The starting design is a helical minibinder of 69 residues, modelled with its first and third helices lying against a largely helical face of Avd, a diversity-generating retroelement protein from Chloroflexota.

Target sequence: MPATATPGGCAGRYCVTWCSEYKEHMQQSPIFAKTYDLLLWLIPTTTKFPREHRFVLAKSVQETALRFQETLIEAGLAAARSKPARLAEADVLLTKLRFYLRICLDLSIITPRQDQHVAEMVTEVGRLLGGWRESLTEGDQRGARSGDRSQPGGARSGDRPQQESFTLA

Starting binder sequence: MNKKALKVFEKLKKIFNKVINEKDKKELEKIFQKWKKAPTEENTYELVEYFNFLFMKYPEELKKLEKQL

In the binder's first helix, Val8, Phe9 and Leu12 gather around target Ile103. The third helix runs from target Val56, past Lys96 and Phe99, to a charged patch where binder Lys63 and Glu66 form salt bridges with target Asp91 and Arg98. All structures and outcomes here are computed, and none has been confirmed by experiment. Each candidate is made from the working design, meaning the best so far, and compared with it.

## Candidate 1: P59G

P59G replaces a proline in the binder's third helix that rests against target Val92. This variant is predicted to bind more favorably than the starting design, and it becomes the working design. Gly59 only grazes Val92, but binder Asn52 gains a hydrogen bond to target Tyr100, while binder Met56 and Glu66 reach target Leu93 and Phe99. Removing the rigid ring may let the helix settle more closely.

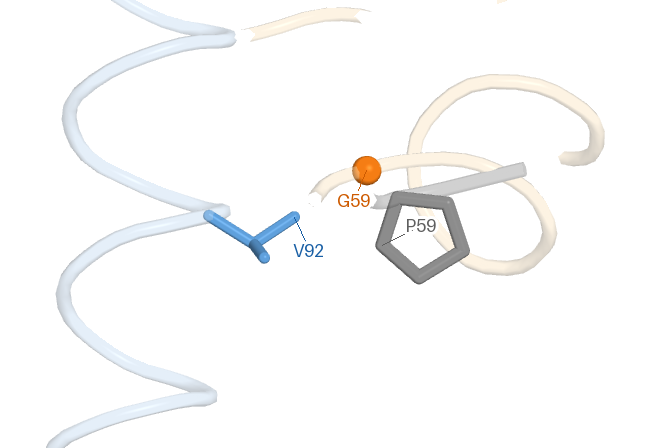
P59G beside target Val92, with the old side chain in gray, the new residue in orange and the target in blue. Dashes in these pictures mark polar contacts in a single prediction; some don't hold up in repeat predictions, and the text doesn't count them.

## Candidate 2: F55M

Binder Phe55, in the third helix, nestles among target Lys96, Phe99 and Tyr100. F55M makes it a methionine. The predicted grip loosens, so Phe55 stays. The variant cannot be placed reliably on the target. Methionine is hydrophobic too, which suggests that this aromatic patch favors the broad, rigid face of a ring.

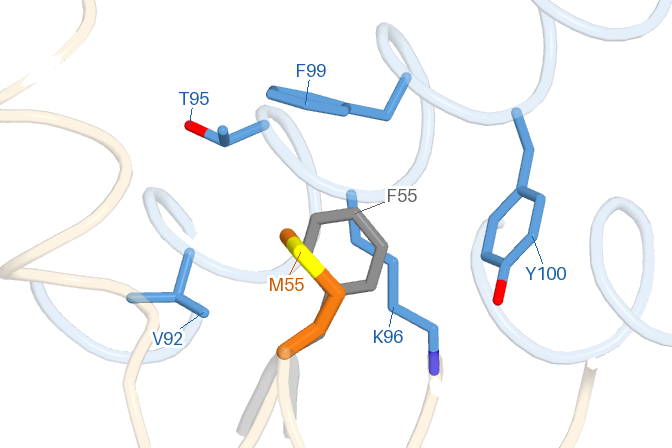
F55M overlaid on the earlier pose, near target Lys96, Phe99 and Tyr100.

## Candidate 3: N52T

N52T alters a third-helix asparagine that hydrogen-bonds to target Lys96 and Tyr100. The edit is predicted to be binding-neutral and is not carried forward. Thr52 lies against both residues and target Phe99, without the hydrogen bonds. The binder shifts, bringing its Phe16 and Phe51 onto Phe99 while its Val8 leaves target Ile103. The added packing plausibly offsets what is lost.

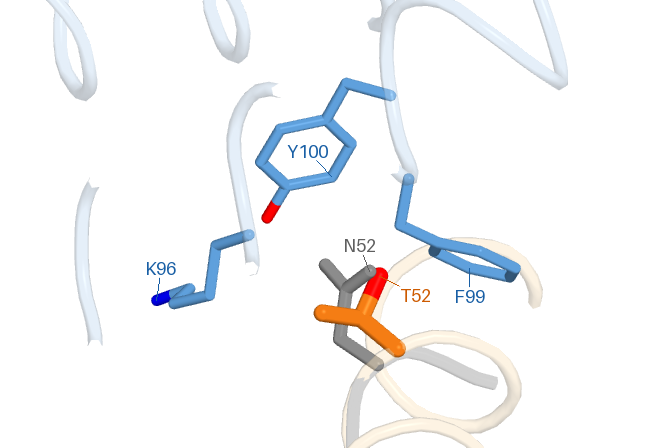
N52T with target Lys96, Phe99 and Tyr100, the earlier binder overlaid on the new pose.

## Candidate 4: E41M

E41M removes the charge from a third-helix glutamate that leans on target Phe55. Computed scoring places the candidate level with the working design, which keeps Glu41. Met41 meets the same ring, and binder Lys4 picks up target Asp106, though binder Lys11 now sits near the similarly charged target Arg102. Either long side chain seems adequate at this position.

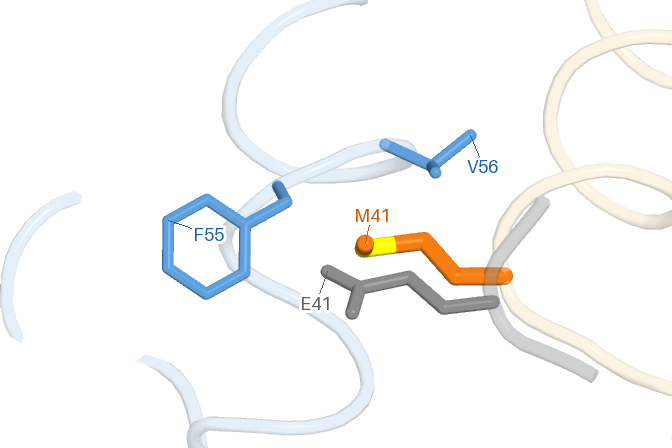
E41M beside target Phe55 and Val56.

## Candidate 5: E66L

Late in the third helix, binder Glu66 forms a salt bridge with target Arg98, touches Phe99 and has a backbone hydrogen bond with Arg102. With E66L, the modelled hold on the target loosens, and the edit is dropped. No dependable pose emerges. Leucine offers hydrophobic surface but cannot pair with arginine, so the missing negative charge is a likely cause.

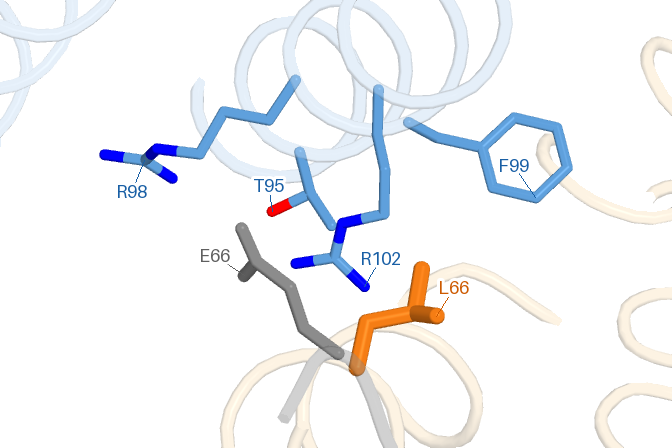
E66L near target Arg98, Phe99 and Arg102.

## Candidate 6: K63N

K63N replaces a third-helix lysine that pairs with target Asp91 but also lies near the positive target Arg133. The variant is expected to bind less favorably than the working design, so Lys63 remains. Its placement is uncertain. A short, neutral asparagine would ease any repulsion from Arg133, but the salt bridge appears to be worth more.

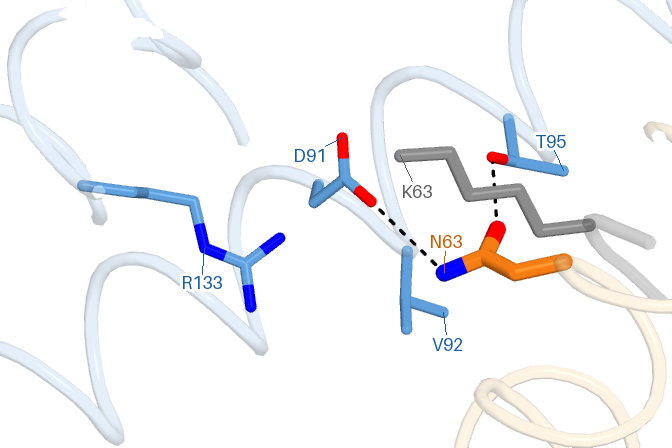
K63N near target Asp91, Val92, Thr95 and Arg133.

## Candidate 7: L69Q

The binder ends in a loop, where Leu69 lies against target Phe99 and Arg102. L69Q makes this residue polar. The predicted grip tightens, and the edit joins P59G in the working design.

Gln69 only brushes Arg102, and the binder shifts. Its Lys4 moves from target Leu107 and Ser108 to Glu52 and His53, its Lys7 takes up Leu107, and its Leu12 leaves Phe99. Glutamine tolerates an exposed chain end well, but the gain may come mainly from this repositioning.

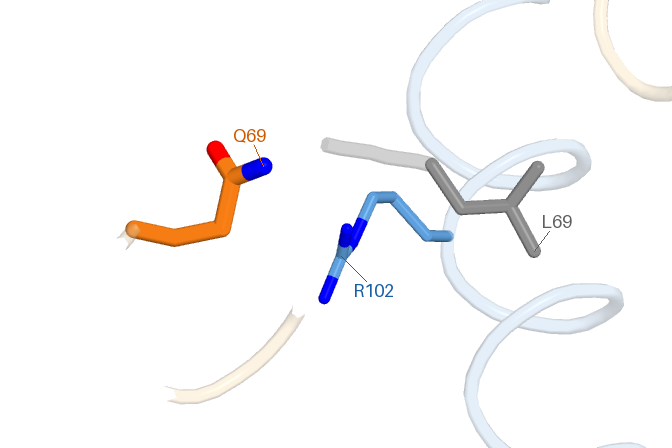
L69Q beside target Arg102, the earlier binder overlaid on the new pose.

## Candidate 8: K63W

K63W puts tryptophan in place of the binder lysine that still bridges to target Asp91, close to Arg133. It is a large loss for predicted binding and is discarded. The model finds no convincing arrangement for the complex. As with asparagine, the charge pair is forfeited, and the bulky ring probably fits this polar spot poorly as well.

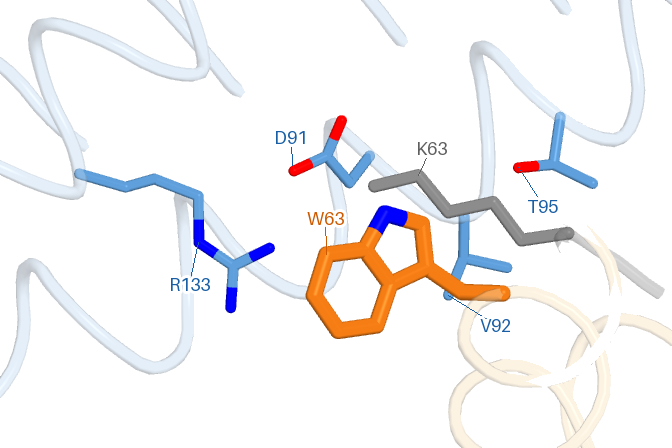
K63W with target Asp91, Val92, Thr95 and Arg133.

## Candidate 9: E41S

E41S shortens binder Glu41, which has no consistent partner on the target in the current pose. Computed scoring puts the candidate below the working design, and it is set aside. Ser41 has no consistent partner either, so contacts do not explain the result. One possibility is that serine supports the helix less well than glutamate or methionine.

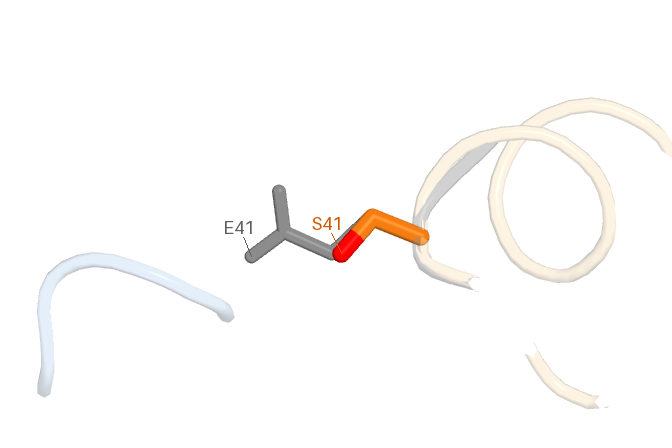
E41S, the earlier binder overlaid on the new pose, with no target residue near enough to draw.

## Candidate 10: Q69N

Q69N trims one methylene from the binder's terminal glutamine, which lightly touches target Arg102. The modelled hold weakens, so Gln69 is retained. Asn69 makes a similar glancing contact, while far along the interface binder Thr44 loses target Phe55. The local contacts offer no explanation, but polarity alone seems insufficient here.

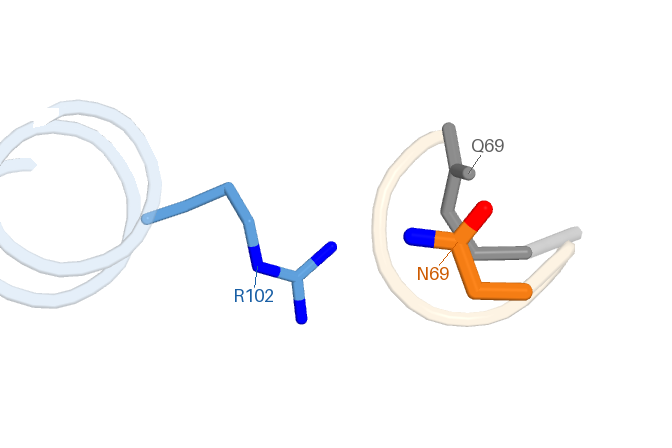
Q69N beside target Arg102.

## Candidate 11: I15L

I15L swaps a first-helix isoleucine, which sits against target Phe99, for its isomer. The variant's modelled binding is far less favorable than that of the working design, and the edit is not kept. There is no trustworthy pose to inspect. Since size and hydrophobicity hardly change, the position of the branch presumably matters, either against Phe99 or within the binder's own core.

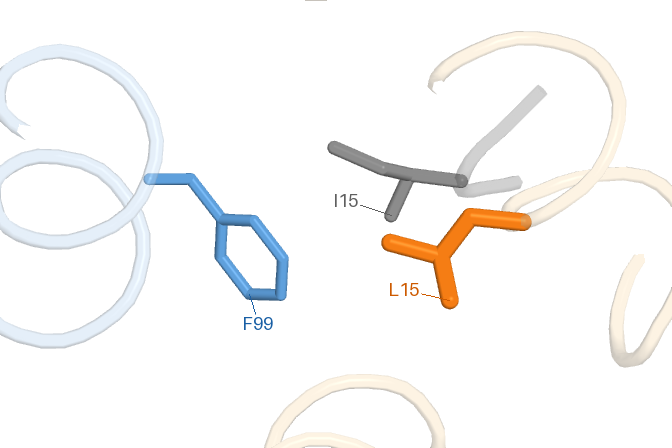
I15L beside target Phe99.

## Candidate 12: L62V

Binder Leu62 meets target Phe99 from the third helix, and L62V makes it smaller. The predicted grip slackens, so Leu62 stays. Val62 still reaches Phe99, but the binder slips toward its earlier seating: its Lys4 leaves target Glu52 and His53 for Ser108, and its Lys7 loses target Leu107. Binder Leu12 and Val48 gain target Phe99 and Val56, apparently without compensating. Leucine's extra reach may help maintain the pose.

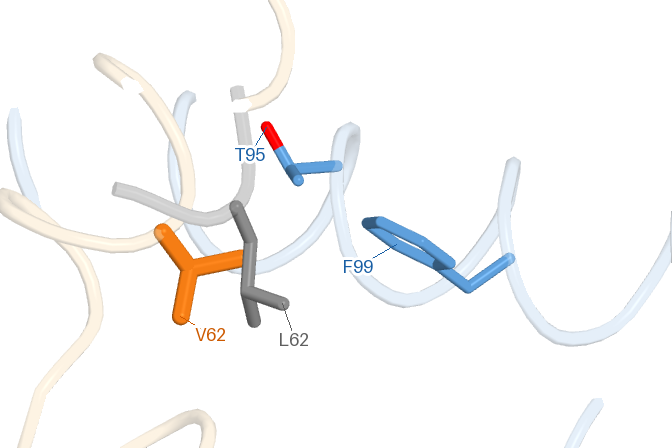
L62V near target Thr95 and Phe99.

## Candidate 13: E66H

E66H places histidine where binder Glu66 lies along target Arg98 and forms a salt bridge with it. The edit is a heavy loss for modelled binding and is rejected. The binder's position is left unresolved. Histidine is polar but, like leucine, has no negative charge, which strengthens the inference that Arg98 needs an acidic partner.

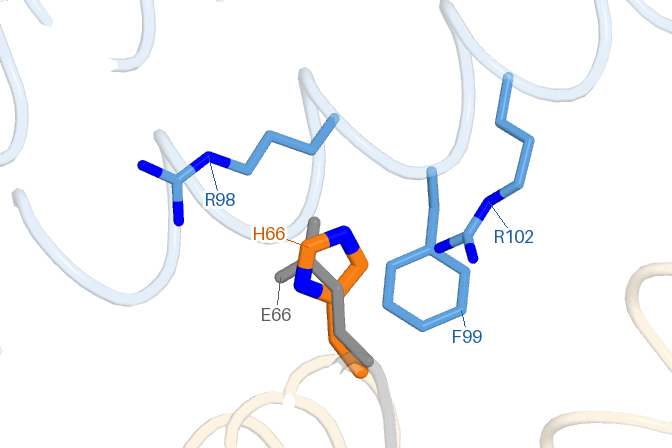
E66H near target Arg98, Phe99 and Arg102.

## Candidate 14: K4G

K4G removes the side chain of binder Lys4, which rests on target loop residues Glu52 and His53 near the start of the first helix. Computed scoring places the candidate far above the working design, and the edit is carried forward with P59G/L69Q. Gly4 just skims the loop, while binder Ala5 gains contact with target Val56. The long lysine may have been holding the helix away, despite the opposite charge nearby.

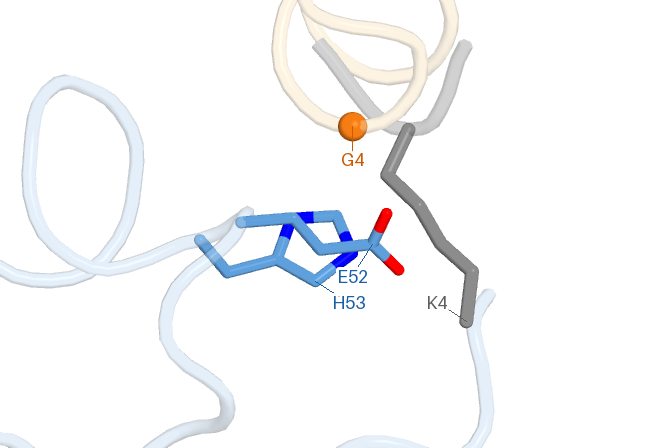
K4G beside target Glu52 and His53.

## Candidate 15: V8P

Binder Val8, in the first helix, now contacts target Leu57. With V8P, the predicted hold loosens sharply, and valine is retained. Pro8 touches target His53, Leu57 and Leu107, and binder Gly4 gains a backbone hydrogen bond to His53, but binder Phe55 loses target Tyr100. Proline lacks the amide hydrogen that helical bonding uses, so backbone strain may outweigh the added contacts.

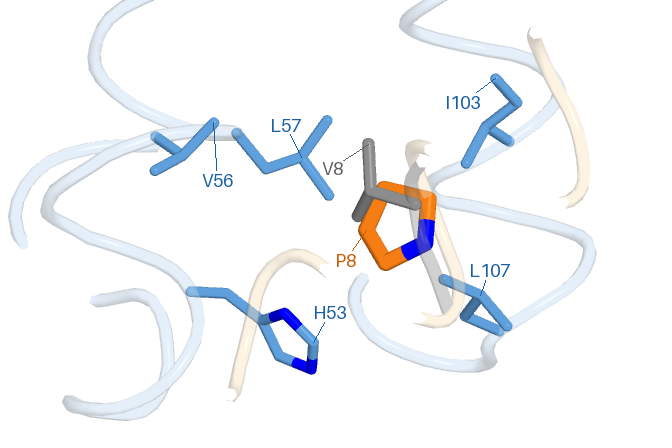
V8P among target His53, Val56, Leu57, Ile103 and Leu107.

## Candidate 16: F55N

F55N puts a small amide where the binder's ring meets target Lys96, Phe99 and Tyr100. This variant is predicted to bind much less favorably than the working design, and it is dropped. The binder adopts a different pose, with Asn55 touching only Phe99. Together with F55M, this points to a need for a large aromatic side chain.

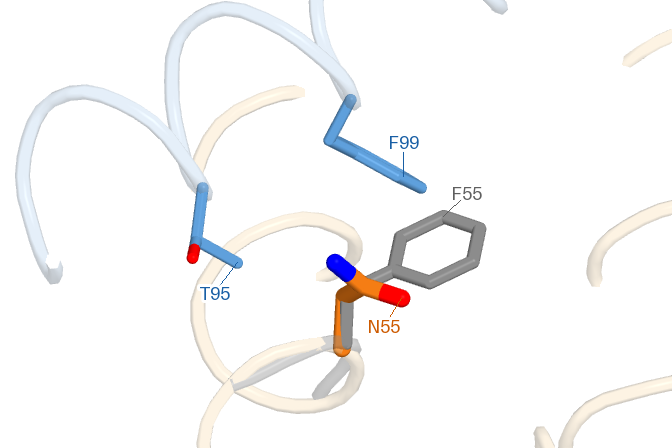
F55N with target Thr95 and Phe99, the earlier binder overlaid on the new pose.

## Candidate 17: L12W

Binder Leu12, in the first helix, fits against target Tyr100 and Ile103. L12W enlarges it. The modelled grip becomes far weaker, so Leu12 remains. In a different pose, Trp12 contacts target Phe99, Arg102, Ile103 and Leu168 and hydrogen-bonds to Asp106. The ring is probably too large for leucine's space, making its own contacts at the expense of the overall fit.

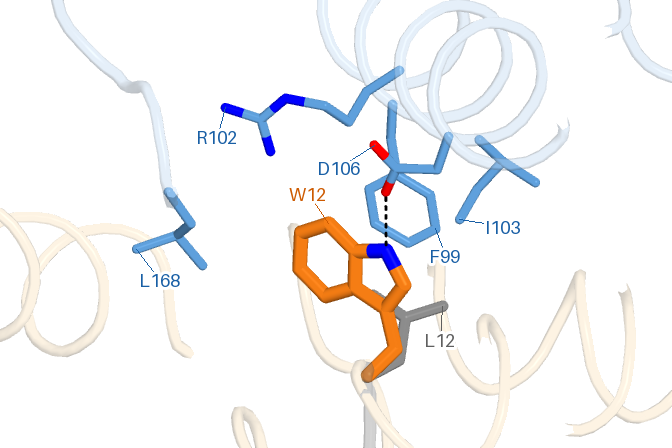
L12W with target Phe99, Arg102, Ile103, Asp106 and Leu168, the earlier binder overlaid on the new pose.

## Candidate 18: G59W

G59W adds a large side chain where binder Gly59 makes only faint contact with target Val92 and Thr95. It is a major loss for predicted binding, and glycine stays. Trp59 presses on Val92, and binder Glu60 is no longer near the similarly charged target Asp91. Despite that relief, the bulk likely props the helix away, consistent with glycine also outperforming proline.

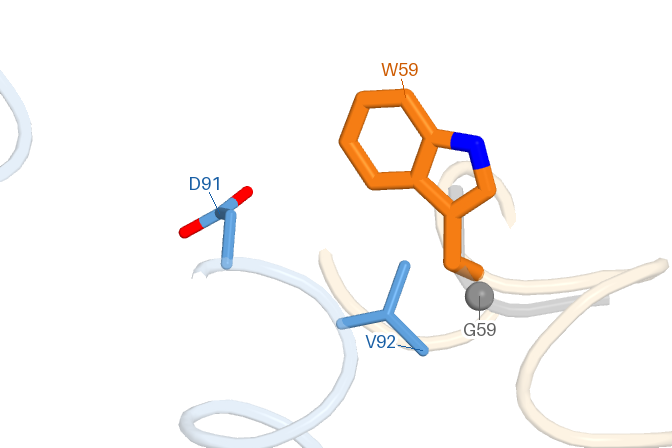
G59W beside target Asp91 and Val92.

## The resulting design

The best design overall is K4G/P59G/L69Q, which is predicted to bind far better than the start and has a confidently modelled interface.

Final binder sequence: MNKGALKVFEKLKKIFNKVINEKDKKELEKIFQKWKKAPTEENTYELVEYFNFLFMKYGEELKKLEKQQ

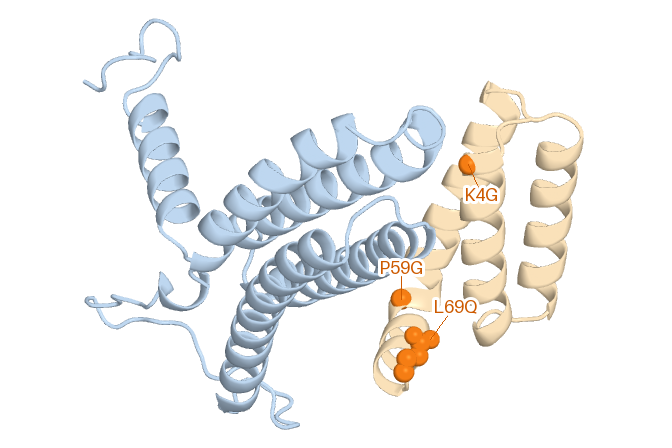
The whole final complex, with the target in pale blue, the binder in pale orange and the K4G/P59G/L69Q positions as orange spheres.

## What this target wants

The predictions favor a closely fitted hydrophobic center around target Phe99, Tyr100 and Ile103. The binder supplies it with aromatic Phe55 and aliphatic Leu12, Ile15 and Leu62, and even conservative edits there can be costly. Beside it, they favor a positive Lys63 facing target Asp91 and a negative Glu66 facing target Arg98.

Glycine is the preferred residue among those tried at binder positions 4 and 59, where the helices approach target His53 and Val92, and glutamine does better than leucine or asparagine at position 69. There is some latitude at binder position 52, which accepts threonine, and at 41, which accepts methionine but not serine.

The predictions argue against giving up either salt bridge, replacing the ring at binder position 55, putting proline at 8, or forcing tryptophan into 12 or 59. Against this surface, they reward a side chain that lets both helices sit well more than one that simply adds contacts.